# Nanobody substitutions against a Nocardioides response regulator

The target is a DNA-binding NarL/FixJ family response regulator from Nocardioides.

Target sequence: MIRVVIADDHVLVRMGIGTILGEQRDITVCGSAGTGEDAVALARTLAPDVVLLDLSMPGCGGLAAAAEIVAANAGVHVLVHTCHGAPALIRAALAVGATGYLFKGADAGQIVDAVRAVHRGDVWLCPAAATALADDLLIEDSRPPRNRGGRPRHRRGPWVRRPTR

Starting nanobody, numbered sequentially rather than by an antibody scheme: QVQLQESGGGLVQPGGSLRLSCAASGSIFGIYVMGWYRQAPGKQRELVAAINSYGSTYYADSVKGRFTISRDNAKNTVYLQMNSLKPEDTAVYYCTAYDSVTNTEYWGQGTQVTVSS

Predicted complex (target, then binder):
């Protein structure tokens, strides 16, 4: 039985996602929170397997809540569920220890798959988030290396990442 | 794409009762939650009650014990039984349906409830 806390400031979102998850025989919603502070408190007191967390909640903010939940609660996985898809935000969520990133508008199957994946200890990214990170890596590969001696004309021609081997 | 048809509003004396109903039609397969908002003149919209397809409910603190939401899943219709009505309950009541998969809220046109002597 995968125990889930849903954290989102919108009551209908919490009820709707709770309905989708509650249809699964292996998943139960054990709590819900409308603020980041309440999500942190419920993670501590309920010790869920997964916190499904909106990043735009009022209070201390969703990213700060994710960091605190992960840092304070061994075995609790954070699955981000948000409208925001900027690559910097996706990277920041992963850096604080979230193991899943799911956009609002994902279908019921994607939501359920993400919960099961993060509970197994997998990193789960919805296709749009994975695409955003992949595109960001391609842009980063195109930039000149930050600390490459400062004199590009004698080091080499165009900045190219491909190895000669 | 989702249509919501409301009925049951009107004028009632304090202490009276009304029953609102709202039927959903159209592309309803992603609609797991239905409910009622209300908005009084000059005030922000307030979620009054909601119900999911399994019968789990939400009530605003201001209506607990007086209002009861129920659902007929076969008809995709929700009802709001409003008892012990107070002048403070005077508002336009909007049916809402929430598509959890697309994160989309659908709204009815609203029905006026007036509680006055």
């Amino acid at each position: 039985m995968i125990r889930v806390v849903i954290a989102d400031d919108h009551v209908l979102v919490r009820m709707g996602i709770g309905t989708i998850l509650g249809e699964q025989r292996d998943i139960t919603v054990c709590g819900s929170a409308g603020t980041g502070e309440d999500a942190v408190a419920l993670a501590r007191t309920l010790a869920p397997d997964v916190v499904l967390l909106d990043l735009s909640m009022p209070g201390c903010g969703g990213l700060a809540a994710a960091a605190e939940i992960v840092a304070a609660n061994a075995g609790v996985h954070v699955l981000v569920h948000t409208c925001h898809g900027a690559p910097a935000l996706i990277r920041a969520a992963l850096a604080v220890g979230a193991t899943g990133y799911l956009f609002k508008g994902a279908d019921a199957g994607q939501i359920v798959d993400a919960v099961r994946a993060v509970h197994r200890g997998d990193v789960w990214l919805c296709p749009a988030a994975a695409t955003a990170l992949a595109d960001d890596l391609l842009i980063e590969d195109s930039r000149p290396p930050r600390n490459r001696g400062g004199r590009p004309r004698h080091r080499r021609g165009p900045w190219v990442r491909r190895p000669t081997r | 794409q989702v249509q919501l048809q409301e009925s049951g509003g009107g004028l009632v004396q304090p202490g009276g009762s009304l029953r609102l109903s709202c039927a959903a039609s159209g592309s309803i397969f992603g609609i797991y939650v239905m409910g009622w908002y209300r908005q009084a003149p000059g005030k922000q919209r307030e979620l009054v009650a909601a119900i999911n397809s399994y019968g789990s409910t939400y009530y605003a603190d201001s209506v607990k014990g007086r209002f009861t939401i129920s659902r007929d899943n076969a008809k995709n219709t929700v009802y709001l039984q409003m008892n012990s009505l107070k002048p403070e309950d005077t508002a336009v009541y909007y049916c809402t349906a929430y598509d959890s998969v697309t994160n989309t809220e659908y709204w009815g046109q609203g029905t006026q409830v007036t509680v006055s002597s």

All structures and binding effects described here are computed predictions, and none has been measured.

## CDR2 and CDR3 around target residues 10 to 19 and Lys104

Due to S56W/T57Y, the predicted interaction is undermined. Binder Ser56 and Thr57, in CDR2, only graze target Met15. The aromatic replacements may be too bulky here, but the mutant cannot be placed reliably on the target, so its contacts are unknown. The starting design remains the template, the best design so far, on which each new mutant is built.

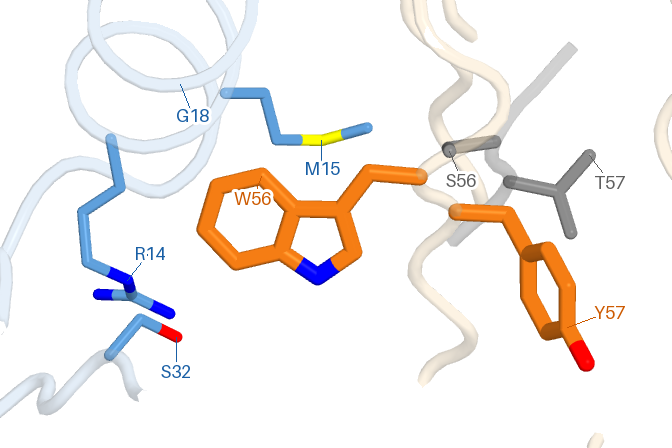
S56W/T57Y near target Arg14, Met15, Gly18 and Ser32, with old side chains in gray, new ones in orange and target residues in blue. Dashes in these pictures mark polar contacts in a single prediction; the text counts only contacts that most of the models share.

For Y58D/N103D, modelled binding to the target is lower. In the template, Tyr58 of CDR2 rests on target Val11 and Met15, and Asn103 of CDR3 lies against target Lys104. No dependable binding mode emerges, and the pair is dropped. A carboxylate probably suits the nonpolar patch poorly, though either substitution could be responsible.

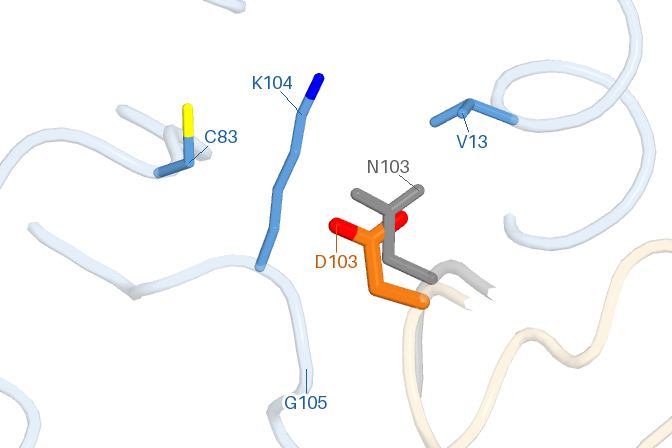
N103D beside target Val13, Cys83, Lys104 and Gly105.

The thing to know about N52R/E105Q is that it is predicted to weaken the interaction. Binder Asn52 hydrogen-bonds to target Thr19, while binder Glu105 hydrogen-bonds to target His10 and touches Leu12. The much longer arginine may be unable to reproduce the asparagine's bond, but the mutant's placement is too uncertain to tell. The template stays.

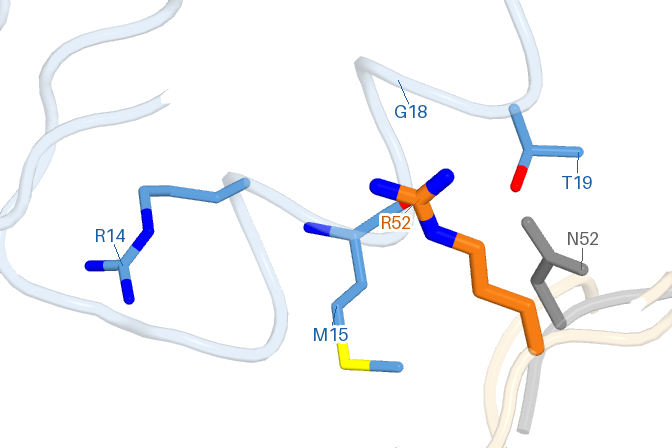
N52R with target Arg14, Met15, Gly18 and Thr19.

There is reason to expect that T96Q/N103S makes binding weaker. In CDR3, Thr96 brushes target Leu12 and Asn103 meets target Lys104. Glutamine could bring an awkward polar group toward the leucine, and serine could fall short of the lysine. Without a trustworthy complex, both ideas remain guesses, and neither substitution is kept.

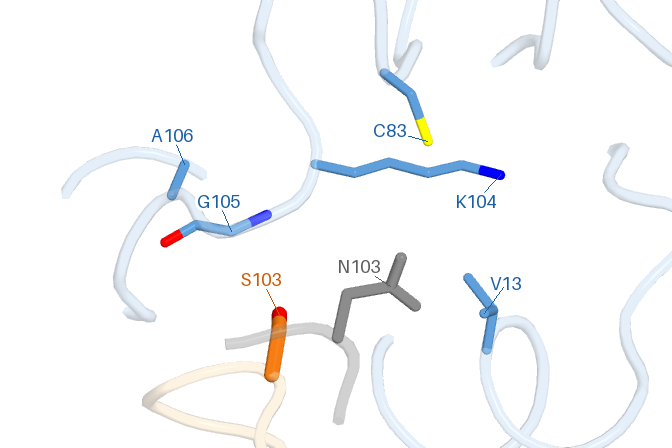
N103S among target Val13, Cys83, Lys104, Gly105 and Ala106.

Carrying T57L/Y58V, the binder is predicted to bind worse than the template. Binder Thr57 hardly reaches target Met15, whereas the neighbouring Tyr58 covers target Val11 and Met15. The mutant has no well-defined placement and is set aside. Valine is nonpolar but short, so this patch may need a ring's reach, although T57L could also contribute.

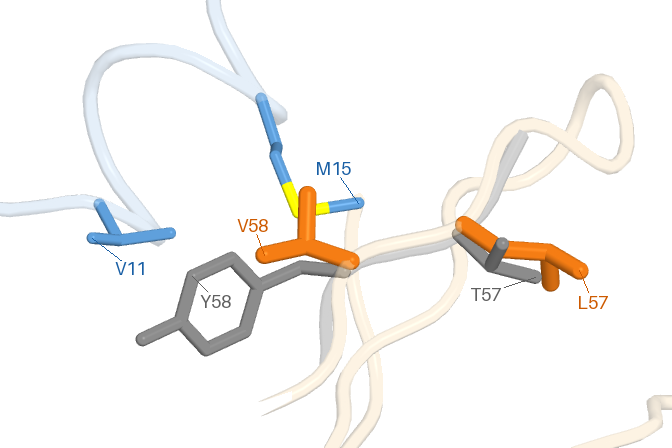
T57L/Y58V laid onto the earlier design's pose, with target Val11 and Met15.

## CDR1, CDR2 and CDR3 around target residues 10 to 23 and Asp107

The interaction made by the Y32K/T104Y mutant gains predicted strength over the template. In CDR1, Tyr32 lies against target Ile20, while the new Lys32 runs along target Thr19 and forms a salt bridge with Glu23. Lysine suits this helix face, offering a nonpolar stem and a positive tip. Binder position 104 has no consistent contact before or after, which points to the lysine without isolating it. Both substitutions enter the template.

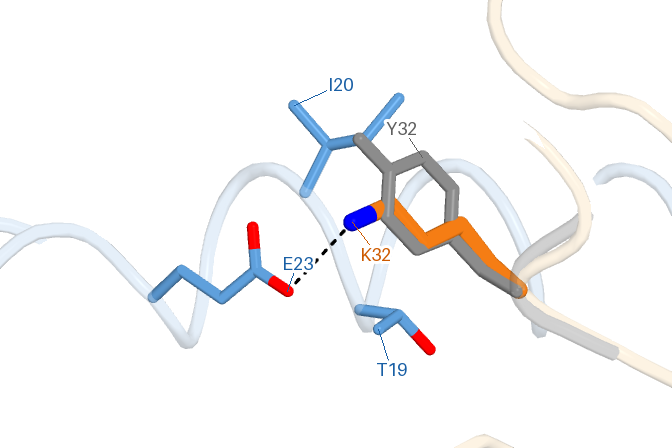
Y32K with target Thr19, Ile20 and Glu23.

With V101R, the modelled interaction is essentially undisturbed. Binder Val101, in CDR3, sits against target Asp107, and arginine only skims target Gly105, Ala106 and Asp107. No salt bridge appears despite the opposite charges, which may be why nothing is gained. The template keeps valine.

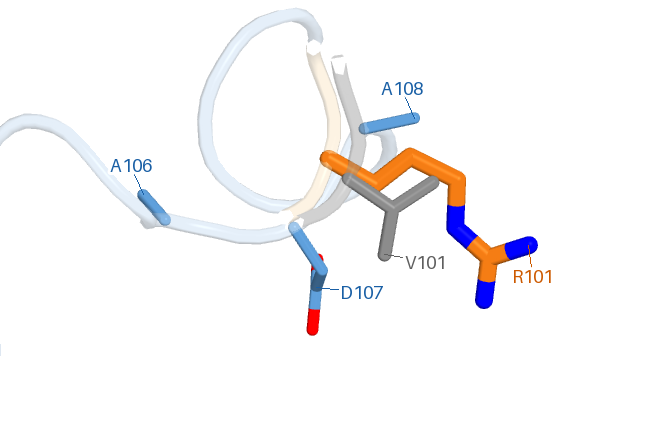
V101R near target Ala106, Asp107 and Ala108.

For S53Y/Y98W, predicted binding is about steady. Binder Tyr98 covers target Leu12, Val13 and Gly16, while tryptophan lies farther along the helix, on Gly16 and Ile20. Binder position 53 loses its faint touch on target Thr19, and binder Asn103 picks up target Gly105. This looks like an even trade of contacts, and the template is unchanged.

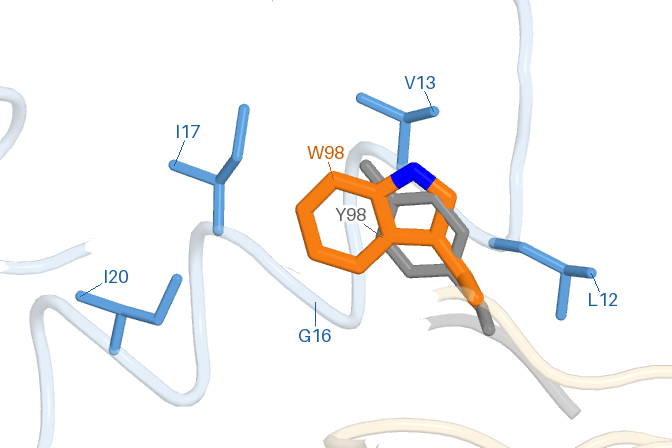
Y98W with target Leu12, Val13, Gly16, Ile17 and Ile20.

The thing to know about T57S/E105T is that it leaves the computed interaction much as it is. Binder position 57 gives up a marginal contact with target Met15. Binder position 105 loses both its hydrogen bond to target His10 and its packing against Leu12. These contacts therefore seem dispensable, perhaps because water can satisfy the polar groups instead. The pair is not adopted.

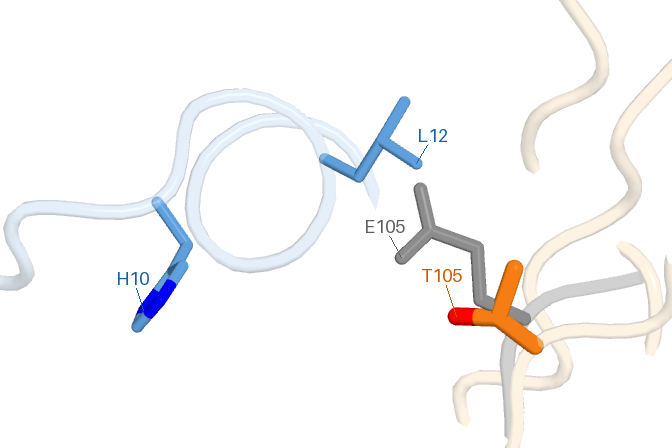
E105T beside target His10 and Leu12.

## The surface around target Met15 and Thr19

There is reason to expect that V33G makes binding much weaker. Binder Val33, in CDR1, presses against target Met15, and the glycine mutant has no credible bound arrangement. As a single substitution, this ties the loss to one position. Glycine probably removes useful nonpolar packing and may also loosen the backbone. Val33 stays.

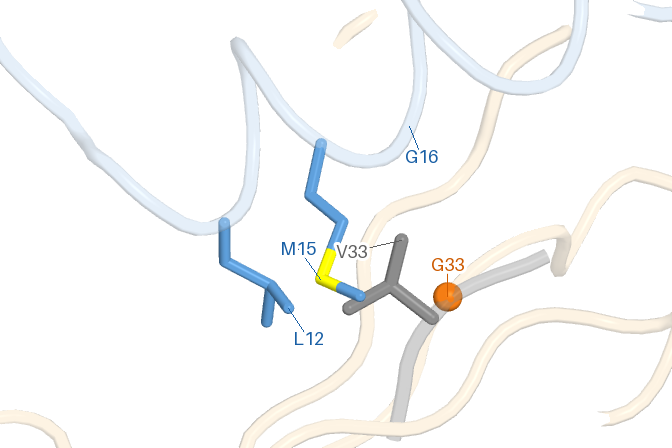
V33G with target Leu12, Met15 and Gly16.

Due to N52R/Y54G, the modelled interaction is undermined. Both CDR2 residues engage target Thr19, Asn52 through a hydrogen bond and Tyr54 through packing. Lengthening one side chain and deleting the other plausibly spoils that fit, though the mutant's contacts cannot be assigned. The template retains both residues.

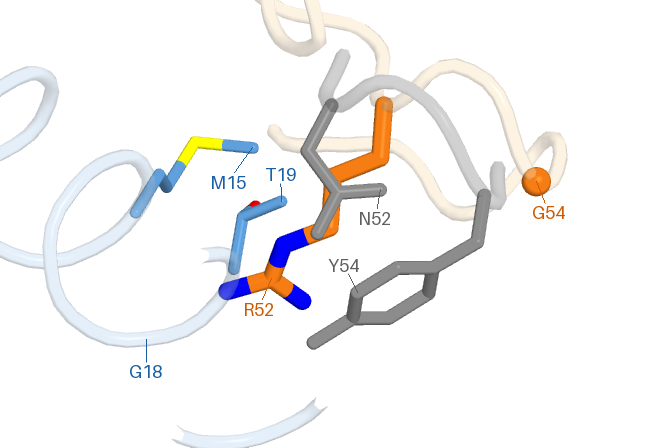
N52R/Y54G near target Met15, Gly18 and Thr19.

For N52R/Y58G, predicted binding is far lower. The mutant replaces the binder's hydrogen-bond partner for target Thr19 and removes the ring lying on target Val11. It yields no reliable complex and is discarded. The drop is larger than with N52R/Y54G, suggesting that, alongside Arg52, the binder tolerates glycine less well at position 58 than at 54.

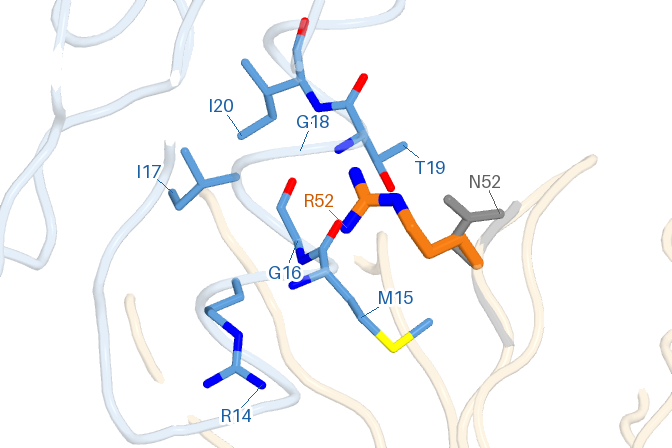
N52R laid onto the earlier design's pose, with target Arg14 through Ile20.

The thing to know about Y58D/T96Q is that it greatly weakens the predicted interaction. Binder Tyr58 contacts target Val11, and binder Thr96 just reaches target Leu12. The mutant's position is unresolved, but an acid and an amide would both be costly to strip of water against these nonpolar residues. Neither is carried forward.

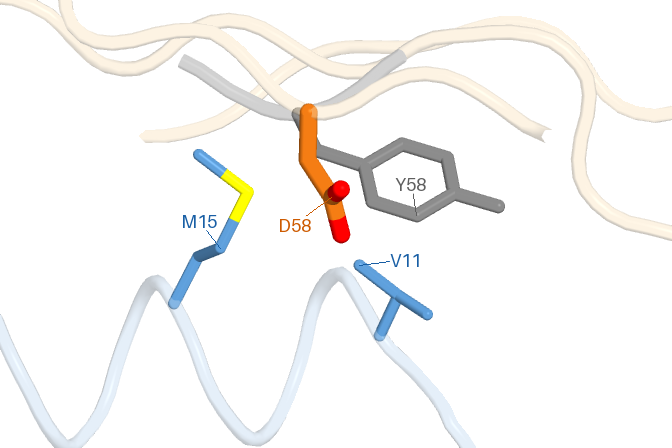
Y58D beside target Val11 and Met15.

## The binder loops along target residues 10 to 23 and 104 to 108

There is reason to expect that T96V/T102G makes binding stronger. Binder Val96 has a methyl in place of threonine's hydroxyl and turns a glancing contact with target Leu12 into packing. Binder Thr102 grazes target Gly105, and glycine lightly touches both Gly105 and Ala106.

Elsewhere, binder Ser100 gains a backbone-to-backbone hydrogen bond with target Ala108, while binder Lys32 and Val33 add packing on target Ile20 and Leu12, respectively. A better nonpolar match and a more pliable CDR3 may both help, but their shares cannot be separated. This mutant becomes the template.

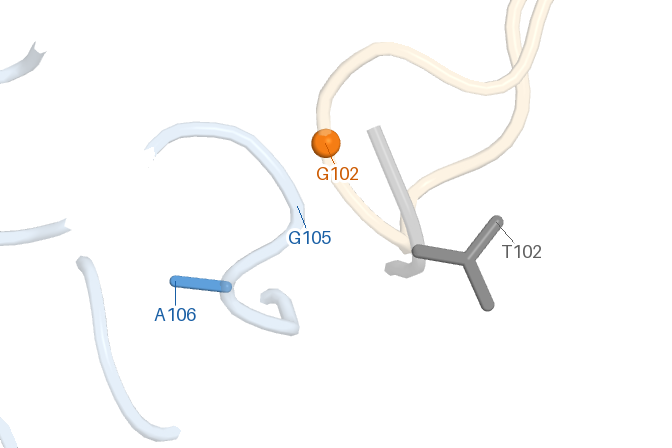
T102G with target Gly105 and Ala106, the old binder laid onto the new pose.

Carrying K32T, the binder is expected to bind worse than the template. Threonine keeps the lysine's contact with target Thr19 but loses target Ile20 and the Glu23 salt bridge. Binder Val33 also leaves target Leu12, and the backbone bond to target Ala108 disappears. New contacts from binder Leu47 and Ser100 to target Leu12 and Gly16, respectively, apparently do not compensate. Lysine stays, and its length and charge may both matter.

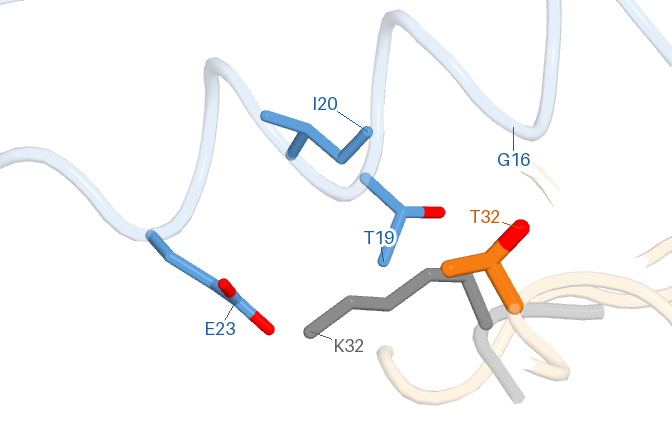
K32T with target Gly16, Thr19, Ile20 and Glu23.

The interaction made by the V101R mutant gains modelled strength over the current template. Binder Val101 scarcely meets target Asp107, and arginine only brushes target Gly105, Ala106 and Asp107, so local contacts do not explain the gain. Binder Tyr104, however, now settles on target His10 and Val13. Binder Ser100 and Asn103 lose their respective packing on target Ile20 and Lys104, and binder Glu105 loses its bond to target His10.

The same substitution is neutral before T96V/T102G, so its benefit seems to depend on that pair, perhaps through a shift of CDR3. Arg101 joins the template.

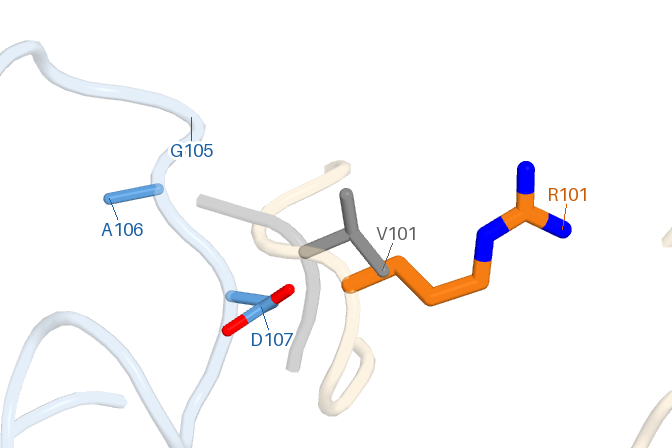
V101R beside target Gly105, Ala106 and Asp107.

Due to Y54R/Y104M, the computed interaction is undermined. Binder Tyr54 lies on target Thr19 and Glu23 and hydrogen-bonds to the latter, whereas arginine merely skims target Gly22 and Glu23 despite its complementary charge. Binder Met104 finds no lasting contact where tyrosine covers target His10 and Val13. Binder Tyr58 also loses target Met15, although binder Glu105 regains target Leu12. Flat rings may fit these sites better than flexible chains, and both tyrosines are retained.

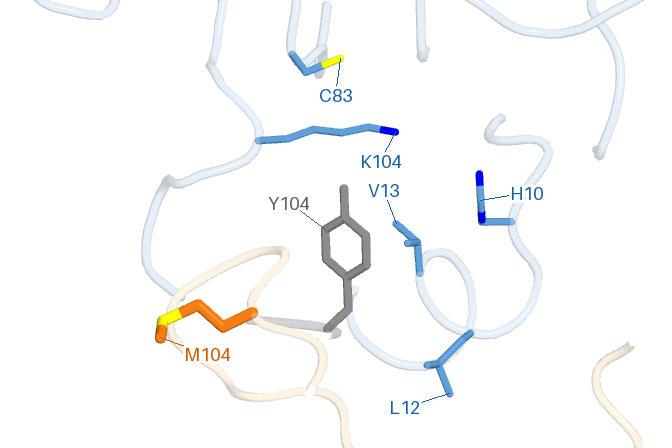
Y104M among target His10, Leu12, Val13, Cys83 and Lys104.

For S53Q/G102V, predicted binding is far lower. Binder Gln53 makes a hydrogen bond to target Glu23, where serine only grazes target Thr19 and Glu23. Binder Val102 keeps a faint touch on target Gly105 but not Ala106. Binder Val33, Asn52 and Tyr58 lose packing on target Leu12, Thr19 and Met15, respectively, while binder Leu47 and Glu105 pick up target Leu12 and binder Asn103 regains target Lys104.

Branched valine may restrict a turn that glycine allows, or glutamine may displace CDR2. In either case, an added hydrogen bond does not ensure a better interface, and the pair is dropped.

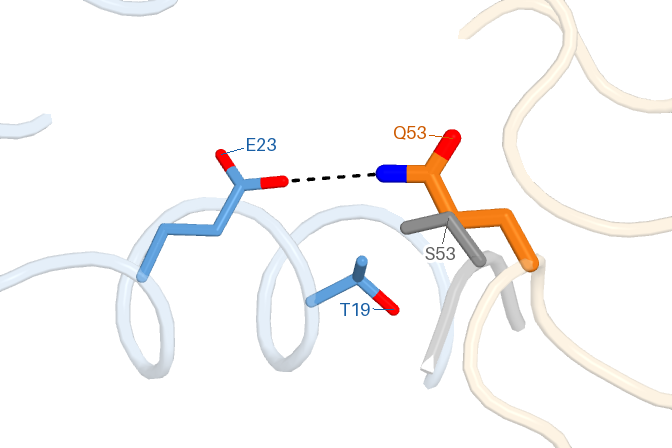
S53Q with target Thr19 and Glu23.

## The whole interface

The best design carries Y32K/T96V/V101R/T102G/T104Y. It is predicted to bind far better than the starting nanobody, and its interface is modelled with confidence.

Final sequence: QVQLQESGGGLVQPGGSLRLSCAASGSIFGIKVMGWYRQAPGKQRELVAAINSYGSTYYADSVKGRFTISRDNAKNTVYLQMNSLKPEDTAVYYCVAYDSRGNYEYWGQGTQVTVSS

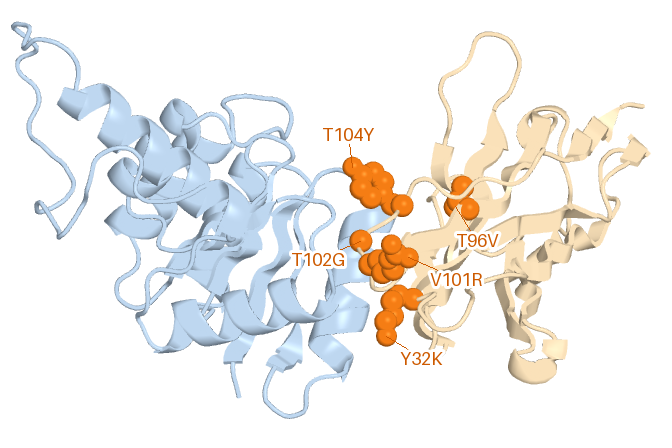
The whole final complex, with the target in pale blue, the binder in pale orange and side chains that differ from the start as orange spheres.

The predictions favor nonpolar cover for target Val11, Leu12, Val13 and Met15. The binder supplies it through small side chains at Val33, Ala50 and Val96, framework Leu47, and the rings of Tyr58, Tyr98 and Tyr104. Of these, only Val33 is tested alone.

Farther along the helix, target Thr19 and Glu23 suit partners that combine packing with polar bonds: a long, positive side chain at binder position 32, a short amide at 52 and a tyrosine at 54. In CDR3, the favored design pairs the backbone of binder Ser100 with target Ala108 and has glycine at 102, with Arg101 helping once Val96 and Gly102 are present.

The predictions argue against glycine at binder position 33 and threonine at 32. Less directly, since the evidence comes from paired substitutions, they disfavor removing the rings at 54, 58 or 104, arginine at 52, bulky residues at 56 and 57, glutamine at 53 or 96, valine at 102, and aspartate or serine at 103.